Researcher: The target is the bacterial divalent-cation tolerance protein CutA.

Target sequence: MDYAFILTTVSTEEEGHMIANELVKNKLAACVNIVPKVHSVYEWENAIQNETEVLLMIKTTKAREKDIYQTVQSLHSYDTPELITLPIDNGSDTYLHWLENSVRSTATE

Starting nanobody, numbered sequentially along the chain: EVKLVESGGGLVQPGGSLRLSCAASGFTFSRYTMGWYRQTPGKQRDLVADIKSNGTTNYGDSVKGRFTISRDNTKNTVYLQMNSLKPEDTAVYYCARVYRFRPRPTFYWGQGTQVTVSS

Co-folded model of the target and the binder:
């Protein structure tokens, strides 16, 4: 079983809660942490931007990755939302067992 | 070169209908949110409706239930069907290509088409 940690940023806590609830309700994610304030610094249109965003930390399995990307892209207010997958190298056995049981596997495993 | 060409504006009586079209070229149309905005003299451009690449739509409060935005990715065209028109809908209507990379959107504007709702 391959466990995954998916990161995305949204513009408001309200949007973050809406996406997090949808992912957990549909058993796509076991847990979503909502970090209410991050500072995003990036270059856009030849200028350095400094924006405040909300970070979602999505705990799931690799098998759910495509469904999560599709769901987040459909709900997200951005046209090109940040969606980055980090593999979970290891974790406590009891936590990873709970994580796996909290999400539905796809037919393709 | 990005190009947005609006058509379909004109004079219409209250209660009437118009359909606006915006033909797009010079970019990969299917990747962008497209929108209709309107402006009266001396005021900022207000959102009328937009439609994401995946078909998700968003409407300004004053036009919900009366206006419908749609897109045809094979024709690189976005449409605004305007029903039950009111004098308050009188404005120049602009097609826009919208890109929200982060919280701040980037706009590319068409030249605009006049809609006048008057007896």
């Amino acid at each position: 079983m391959d466990y995954a940690f998916i990161l995305t940023t949204v513009s408001t806590e309200e949007e973050g809660h809406m996406i997090a609830n949808e992912l957990v309700k549909n058993k796509l994610a076991a847990c979503v942490n909502i970090v209410p304030k991050v500072h995003s610094v990036y270059e856009w249109e030849n200028a350095i931007q400094n924006e405040t965003e909300v970070l979602l930390m999505i705990k799931t399995t690799k098998a759910r990755e495509k469904d999560i990307y599709q769901t987040v892209q459909s709900l997200h207010s951005y046209d090109t939302p940040e969606l980055i997958t980090l593999p979970i190298d290891n974790g406590s056995d009891t936590y990873l067992h709970w994580l796996e049981n909290s999400v539905r596997s796809t037919a393709t495993e | 070169e990005v190009k947005l060409v609006e058509s379909g504006g004109g004079l219409v009586q209250p209660g009437g209908s118009l359909r606006l079209s915006c033909a797009a070229s010079g970019f990969t149309f299917s990747r962008y949110t497209m929108g209709w905005y309107r402006q009266t003299p001396g005021k900022q451009r207000d959102l009328v409706a937009d439609i994401k690449s995946n078909g998700t739509t968003n409407y300004g409060d004053s036009v919900k239930g009366r206006f419908t935005i749609s897109r045809d990715n094979t024709k690189n065209t976005v449409y605004l069907q305007m029903n039950s028109l009111k004098p308050e809908d009188t404005a120049v209507y602009y097609c826009a290509r919208v890109y929200r990379f982060r919280p701040r959107p980037t706009f590319y504007w068409g030249q605009g088409t006049q809609v006048t709702v008057s007896s």

Modeller: Every structure and binding outcome here is computed, and none is measured.

Researcher: What does T56H+P103K do to the starting nanobody?

Modeller: It scores above the start and becomes the baseline. The starting design has no reliable placement on CutA, whereas this variant does. In CDR3, Lys103 hydrogen-bonds to the backbone of target Ser11 and Thr52 and rests against Ser11, Glu51 and Tyr78. In CDR2, His56 only grazes target Ser74. The replacements arrive together, so neither can take the credit alone.

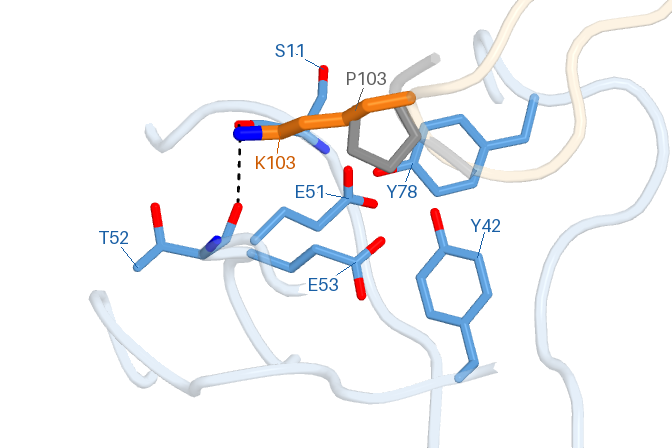
P103K near target Ser11, Glu51, Thr52 and Tyr78, with the old side chain gray, the new one orange and target residues blue. The close-ups each come from a single predicted structure, whose polar contacts are dashed; the text goes by what most predictions agree on, which may be fewer bonds.

Researcher: How does R102H+R104S compare with that baseline?

Modeller: It scores about level, so the baseline stays. Binder Arg102 has salt bridges to target Glu53 and Glu82, and binder Arg104 has one to target Glu51. Their replacements instead hydrogen-bond to Glu53 and Glu51, respectively. New backbone hydrogen bonds, from binder Arg100 to target Thr80 and from binder Lys103 to target Glu51, may offset the lost charge pairs.

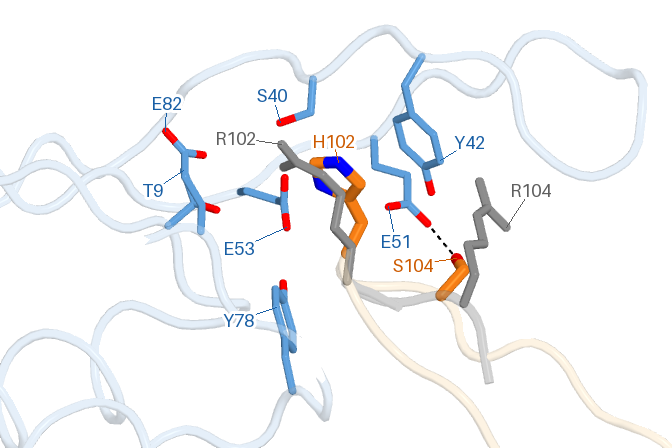
R102H+R104S beside target Tyr42, Glu51, Glu53 and Glu82.

Researcher: And R102H alone?

Modeller: The score is essentially unchanged, and the replacement is not kept. His102 lies against target Tyr42 and Tyr78, as the arginine does, but exchanges the salt bridges for packing and a hydrogen bond with Glu53. Binder Lys103 gains the backbone bond to target Glu51 and loses touch with Tyr78.

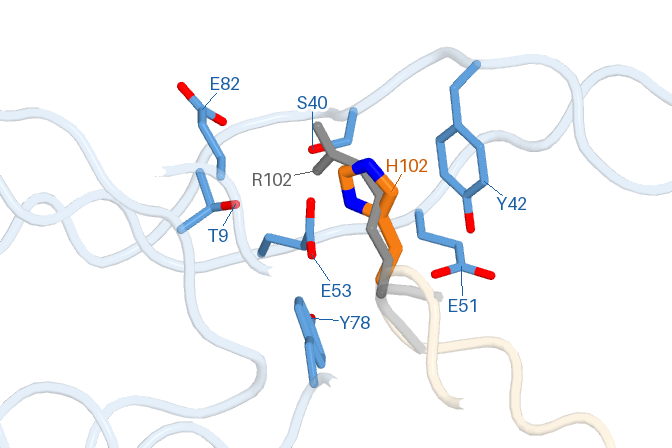
R102H among target Tyr42, Glu53, Tyr78 and Glu82.

Researcher: What about N58F+T106R?

Modeller: This pair is predicted to improve binding and is carried forward. Binder Asn58 has no lasting contact, while Phe58 reaches target Ser77. Binder Thr106 only brushes target Trp44, while Arg106 lies against it and forms a salt bridge with Glu45. Arginine plausibly suits this spot because it can cover an aromatic ring and pair with an adjacent acid. Binder Lys52 also gains a hydrogen bond to the backbone of target Gln73, and binder His56 meets target Leu75.

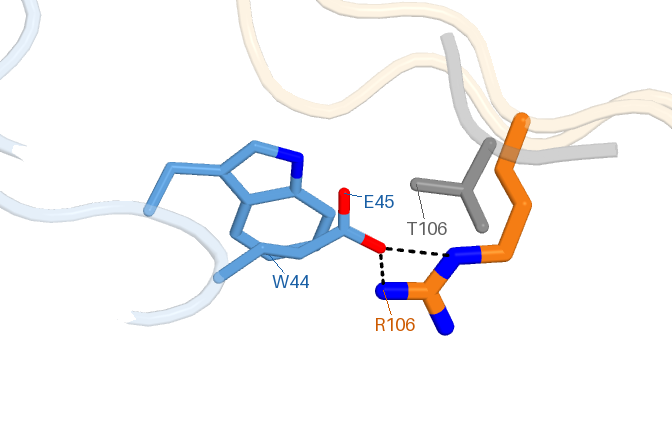
T106R beside target Trp44 and Glu45.

Researcher: How does R102H+R104S+R106D fare?

Modeller: It is inferior by the score and is dropped. Asp106 loses the contact with target Trp44 and puts a negative charge near Glu45, where there was a salt bridge. His102 hydrogen-bonds to target Glu53, and Ser104 to target Tyr42. Since R102H+R104S is neutral on the earlier baseline, the aspartate is the likeliest cause, though it is not isolated.

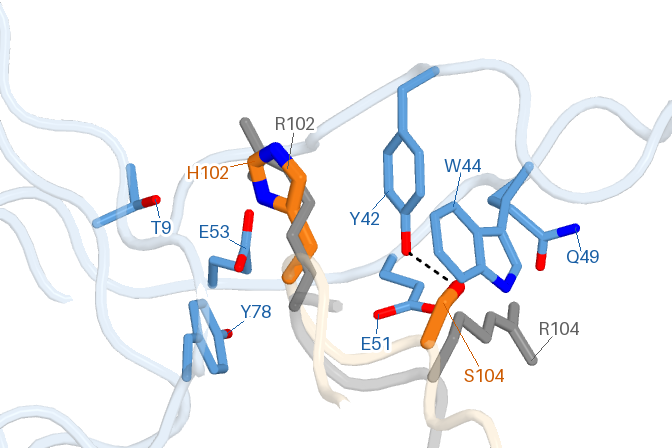
R102H+R104S with target Tyr42, Trp44, Glu51 and Glu53.

Researcher: What happens with F58L+Y99T+R106G?

Modeller: The variant scores far below the baseline. It has no dependable docked structure, so only the old contacts can be described. Binder Tyr99 sits against target Trp44 and Asp79 and hydrogen-bonds to Thr80. Shrinking it, along with the side chains that reach target Ser77 and Glu45, probably removes too much support at once.

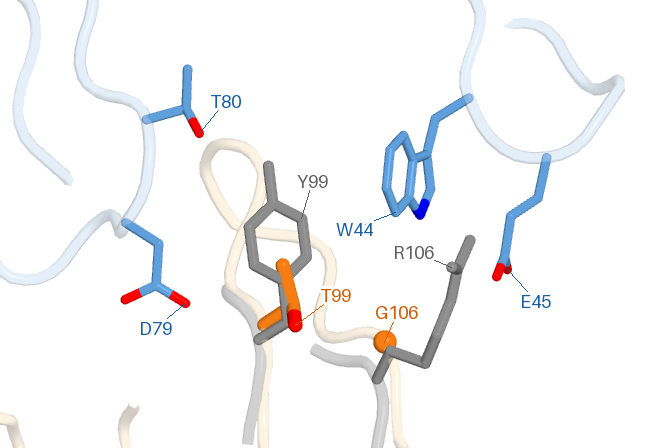
Y99T+R106G near target Trp44, Glu45, Asp79 and Thr80.

Researcher: What does R102H do on the present baseline?

Modeller: Here it is computed to be favorable, and it is kept. His102 again trades the salt bridges for a hydrogen bond to target Glu53, while staying against Tyr42. Binder Phe101 gains contact with target Thr80, and binder Lys103 gains its backbone bond to target Glu51. The same replacement was neutral earlier, so its value appears to depend on the rest of the binder.

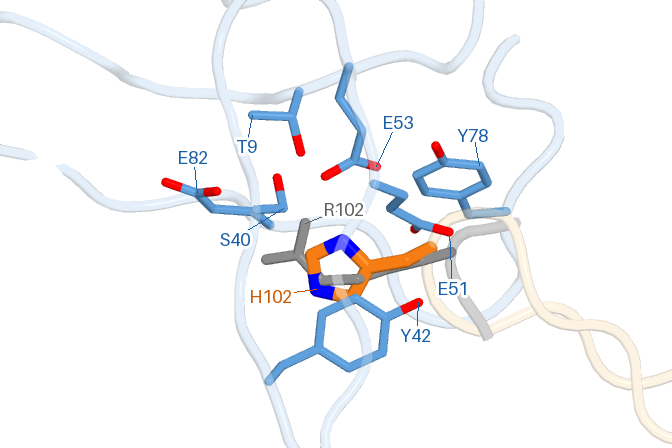
R102H beside target Tyr42, Glu51, Glu53 and Tyr78.

Researcher: And F58T+H102N?

Modeller: That is predicted to destabilize the complex greatly, leaving no trustworthy binding geometry. The binder loses the ring that meets target Ser77 and the ring that lies against target Tyr42 and Glu53. Smaller polar side chains may cover those surfaces poorly, but their separate effects are unknown.

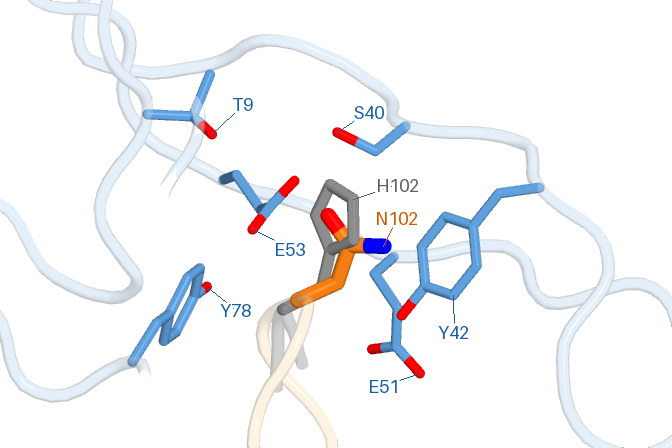
H102N near target Tyr42, Glu53 and Tyr78.

Researcher: How does K103N+R104E come out?

Modeller: It is far inferior by the score, and its position on CutA is uncertain. In the baseline, Lys103 contacts target Ser11, Glu51 and Thr52. Binder Arg104 stretches across target Tyr42, Trp44 and Gln49, with a hydrogen bond to Gln49 and a salt bridge to Glu51. Turning this positive pair net negative probably makes it repel Glu51.

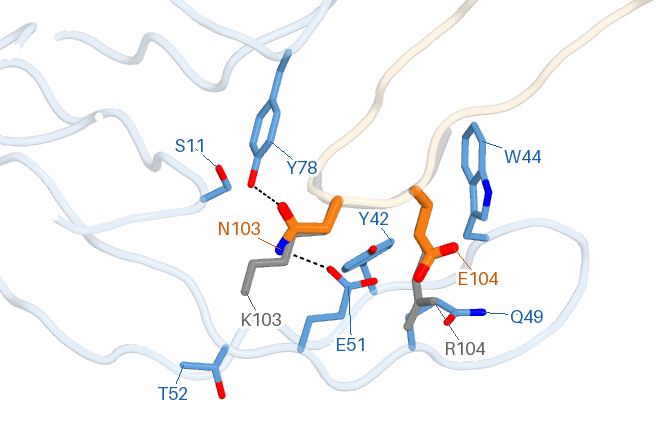
K103N+R104E among target Ser11, Trp44, Gln49 and Glu51.

Researcher: What about K103D+R104K?

Modeller: This is computed to be strongly unfavorable. Asp103 loses the lysine's hydrogen bonds and sits close to the like charge of target Glu51. Lys104 still touches target Trp44 and Gln49, but lacks the arginine's hydrogen bond and salt bridge. Both repulsion and lost polar contacts may contribute.

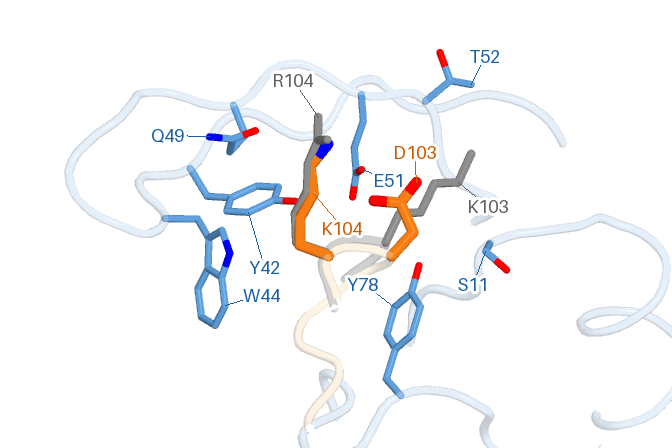
K103D+R104K near target Trp44, Gln49, Glu51 and Thr52.

Researcher: What does K103L do by itself?

Modeller: It scores below the baseline, so lysine stays. Leu103 preserves the packing with target Ser11 and Glu51 and the backbone bond to Glu51. Its hydrocarbon side chain cannot hydrogen-bond to the backbone of target Thr52, which may be the cost in this setting.

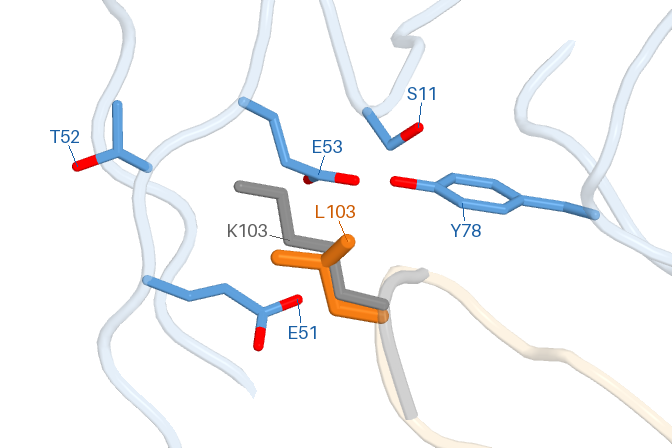
K103L beside target Ser11, Glu51 and Thr52.

Researcher: And H56Y+T57A+K103L?

Modeller: The combination is predicted to impair binding. Tyr56 keeps the histidine's contact with target Leu75 but not with Ser74, and binder position 57 has no stable contact before or after. Leu103 still rests against target Ser11 and Glu51, this time without a hydrogen bond to either Glu51 or Thr52.

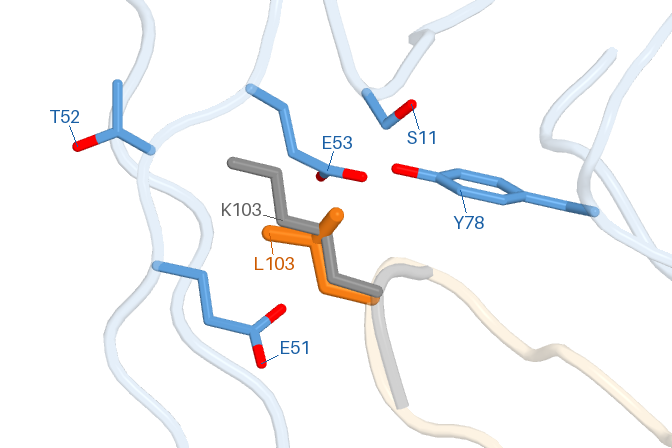
K103L with target Ser11, Glu51, Thr52 and Glu53.

Researcher: How about Y99F+K103A?

Modeller: It falls far below the baseline by the score. Phe99 retains the packing with target Trp44, Asp79 and Thr80, but has no hydroxyl to bond with Thr80. Ala103 keeps only the backbone bond to target Glu51, and binder His56 loses target Leu75. The hydroxyl, the bulk at 103 or both may matter.

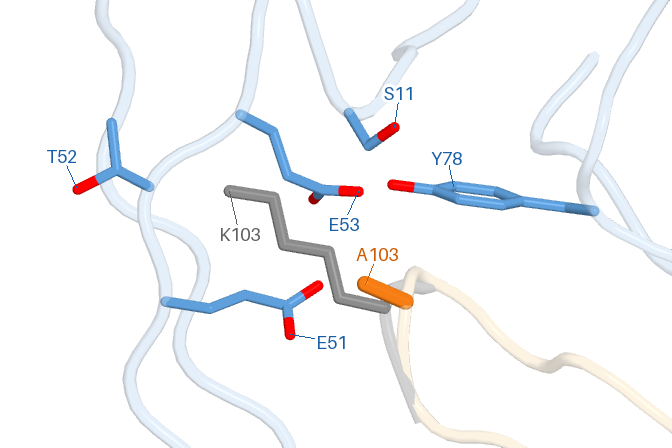
K103A near target Ser11, Glu51 and Thr52.

Researcher: What comes of N54S+K103L+P105A?

Modeller: It is predicted to stabilize the complex and becomes the baseline. Ser54 keeps the asparagine's contact with target Ser74 and adds a hydrogen bond to its backbone. Ala105 lightly touches target Trp44, whereas the proline has no persistent contact. Leu103 makes the same contacts as when it is unfavorable alone, so the gain presumably comes from Ser54, Ala105 or both, perhaps through the new bond or a less constrained loop.

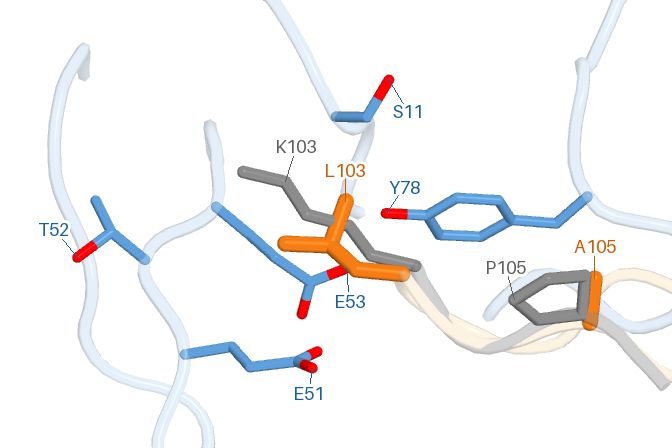
K103L+P105A with target Ser11, Glu51, Thr52 and Tyr78.

Researcher: How does Y32W+G55D+R104S compare?

Modeller: It roughly ties with the baseline and is not adopted. Binder positions 32 and 55 make no sustained target contact in either form. Ser104 gives up target Gln49 and the Glu51 salt bridge, but stays against Trp44 and hydrogen-bonds to Tyr42 through both backbone and side chain. Those bonds may compensate.

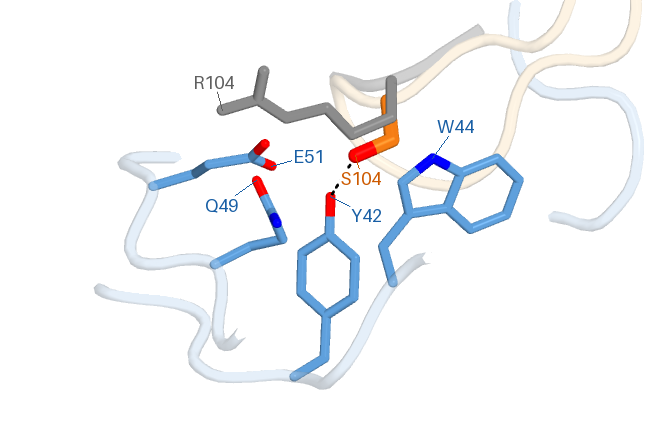
R104S among target Tyr42, Trp44, Gln49 and Glu51.

Researcher: And V98H+L103R?

Modeller: This variant is computed to be unfavorable. His98, like the valine, only skims target Asp79. Arg103 adds hydrogen bonds to the backbone of target Ser11 and Thr52 and contact with Glu53, while binder Phe58 loses target His76. The contacts do not readily explain the decline.

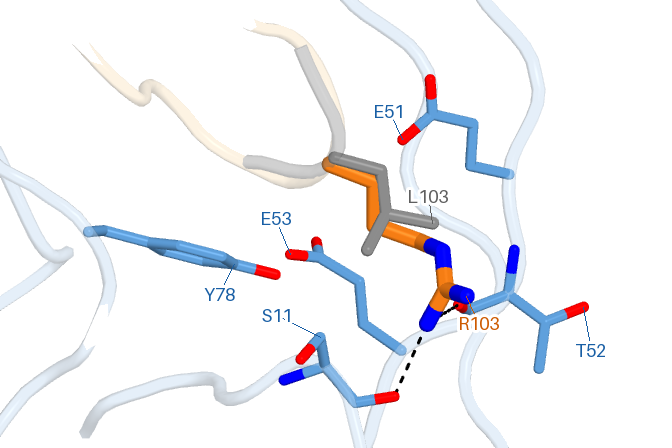
L103R beside target Ser11, Glu51, Thr52 and Glu53.

Researcher: What about T33K+F101L+R106K?

Modeller: It is predicted to impair binding severely. In CDR1, Lys33 replaces a hydrogen bond to target Asp79 with a salt bridge, and Lys106 keeps the arginine's contacts with target Trp44 and Glu45. However, Leu101 loses target Tyr42, binder Lys52 loses its bonds to the backbone of target Gln73 and Tyr78, and binder Phe58 loses target His76. The missing ring and loosened CDR2 may outweigh the new charge pair.

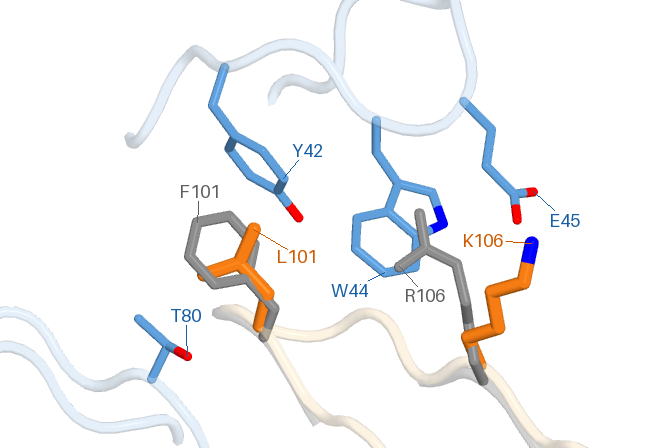
F101L+R106K near target Tyr42, Trp44, Glu45 and Thr80.

Researcher: Which design is best overall?

Modeller: The one carrying N54S+T56H+N58F+R102H+P103L+P105A+T106R. It scores far above the start, and its interface is predicted with moderate confidence.

Its sequence is: EVKLVESGGGLVQPGGSLRLSCAASGFTFSRYTMGWYRQTPGKQRDLVADIKSSGHTFYGDSVKGRFTISRDNTKNTVYLQMNSLKPEDTAVYYCARVYRFHLRARFYWGQGTQVTVSS

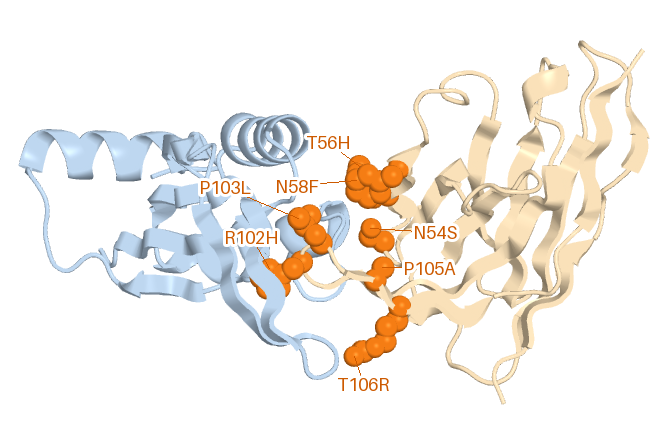
The whole final complex, with the target pale blue, the binder pale orange and side chains that differ from the start as orange spheres.

Researcher: What does this target want from a binder?

Modeller: The predictions favor a CDR3 that covers the target's aromatic residues while bonding to nearby acids and backbone. Binder Tyr99 and Phe101 put rings against target Trp44 and Thr80, with the tyrosine adding a hydrogen bond. Binder Arg100 lies on target Tyr78 and pairs its backbone with Asp79 and Thr80. Histidine at 102 suits target Tyr42 and Glu53, and arginine at 106 suits target Trp44 and Glu45. Position 104 accepts arginine or serine. Position 103 takes lysine, or leucine when accompanied by Ser54 and Ala105.

Outside CDR3, the favored design uses Thr33 to hydrogen-bond to target Asp79, and Lys52 and Ser54 to hold the target backbone between Gln73 and Tyr78. Rings at binder positions 56 and 58 cover target Leu75, His76 and Ser77.

The predictions disfavor variants with acids at binder positions 103, 104 or 106, close to target Glu51 and Glu45, and variants that replace the rings at 58, 99, 101 or 102 with smaller side chains, although all that evidence comes from combined replacements. An added salt bridge or hydrogen bond does not guarantee better predicted binding, so each replacement needs judging in the design that carries it.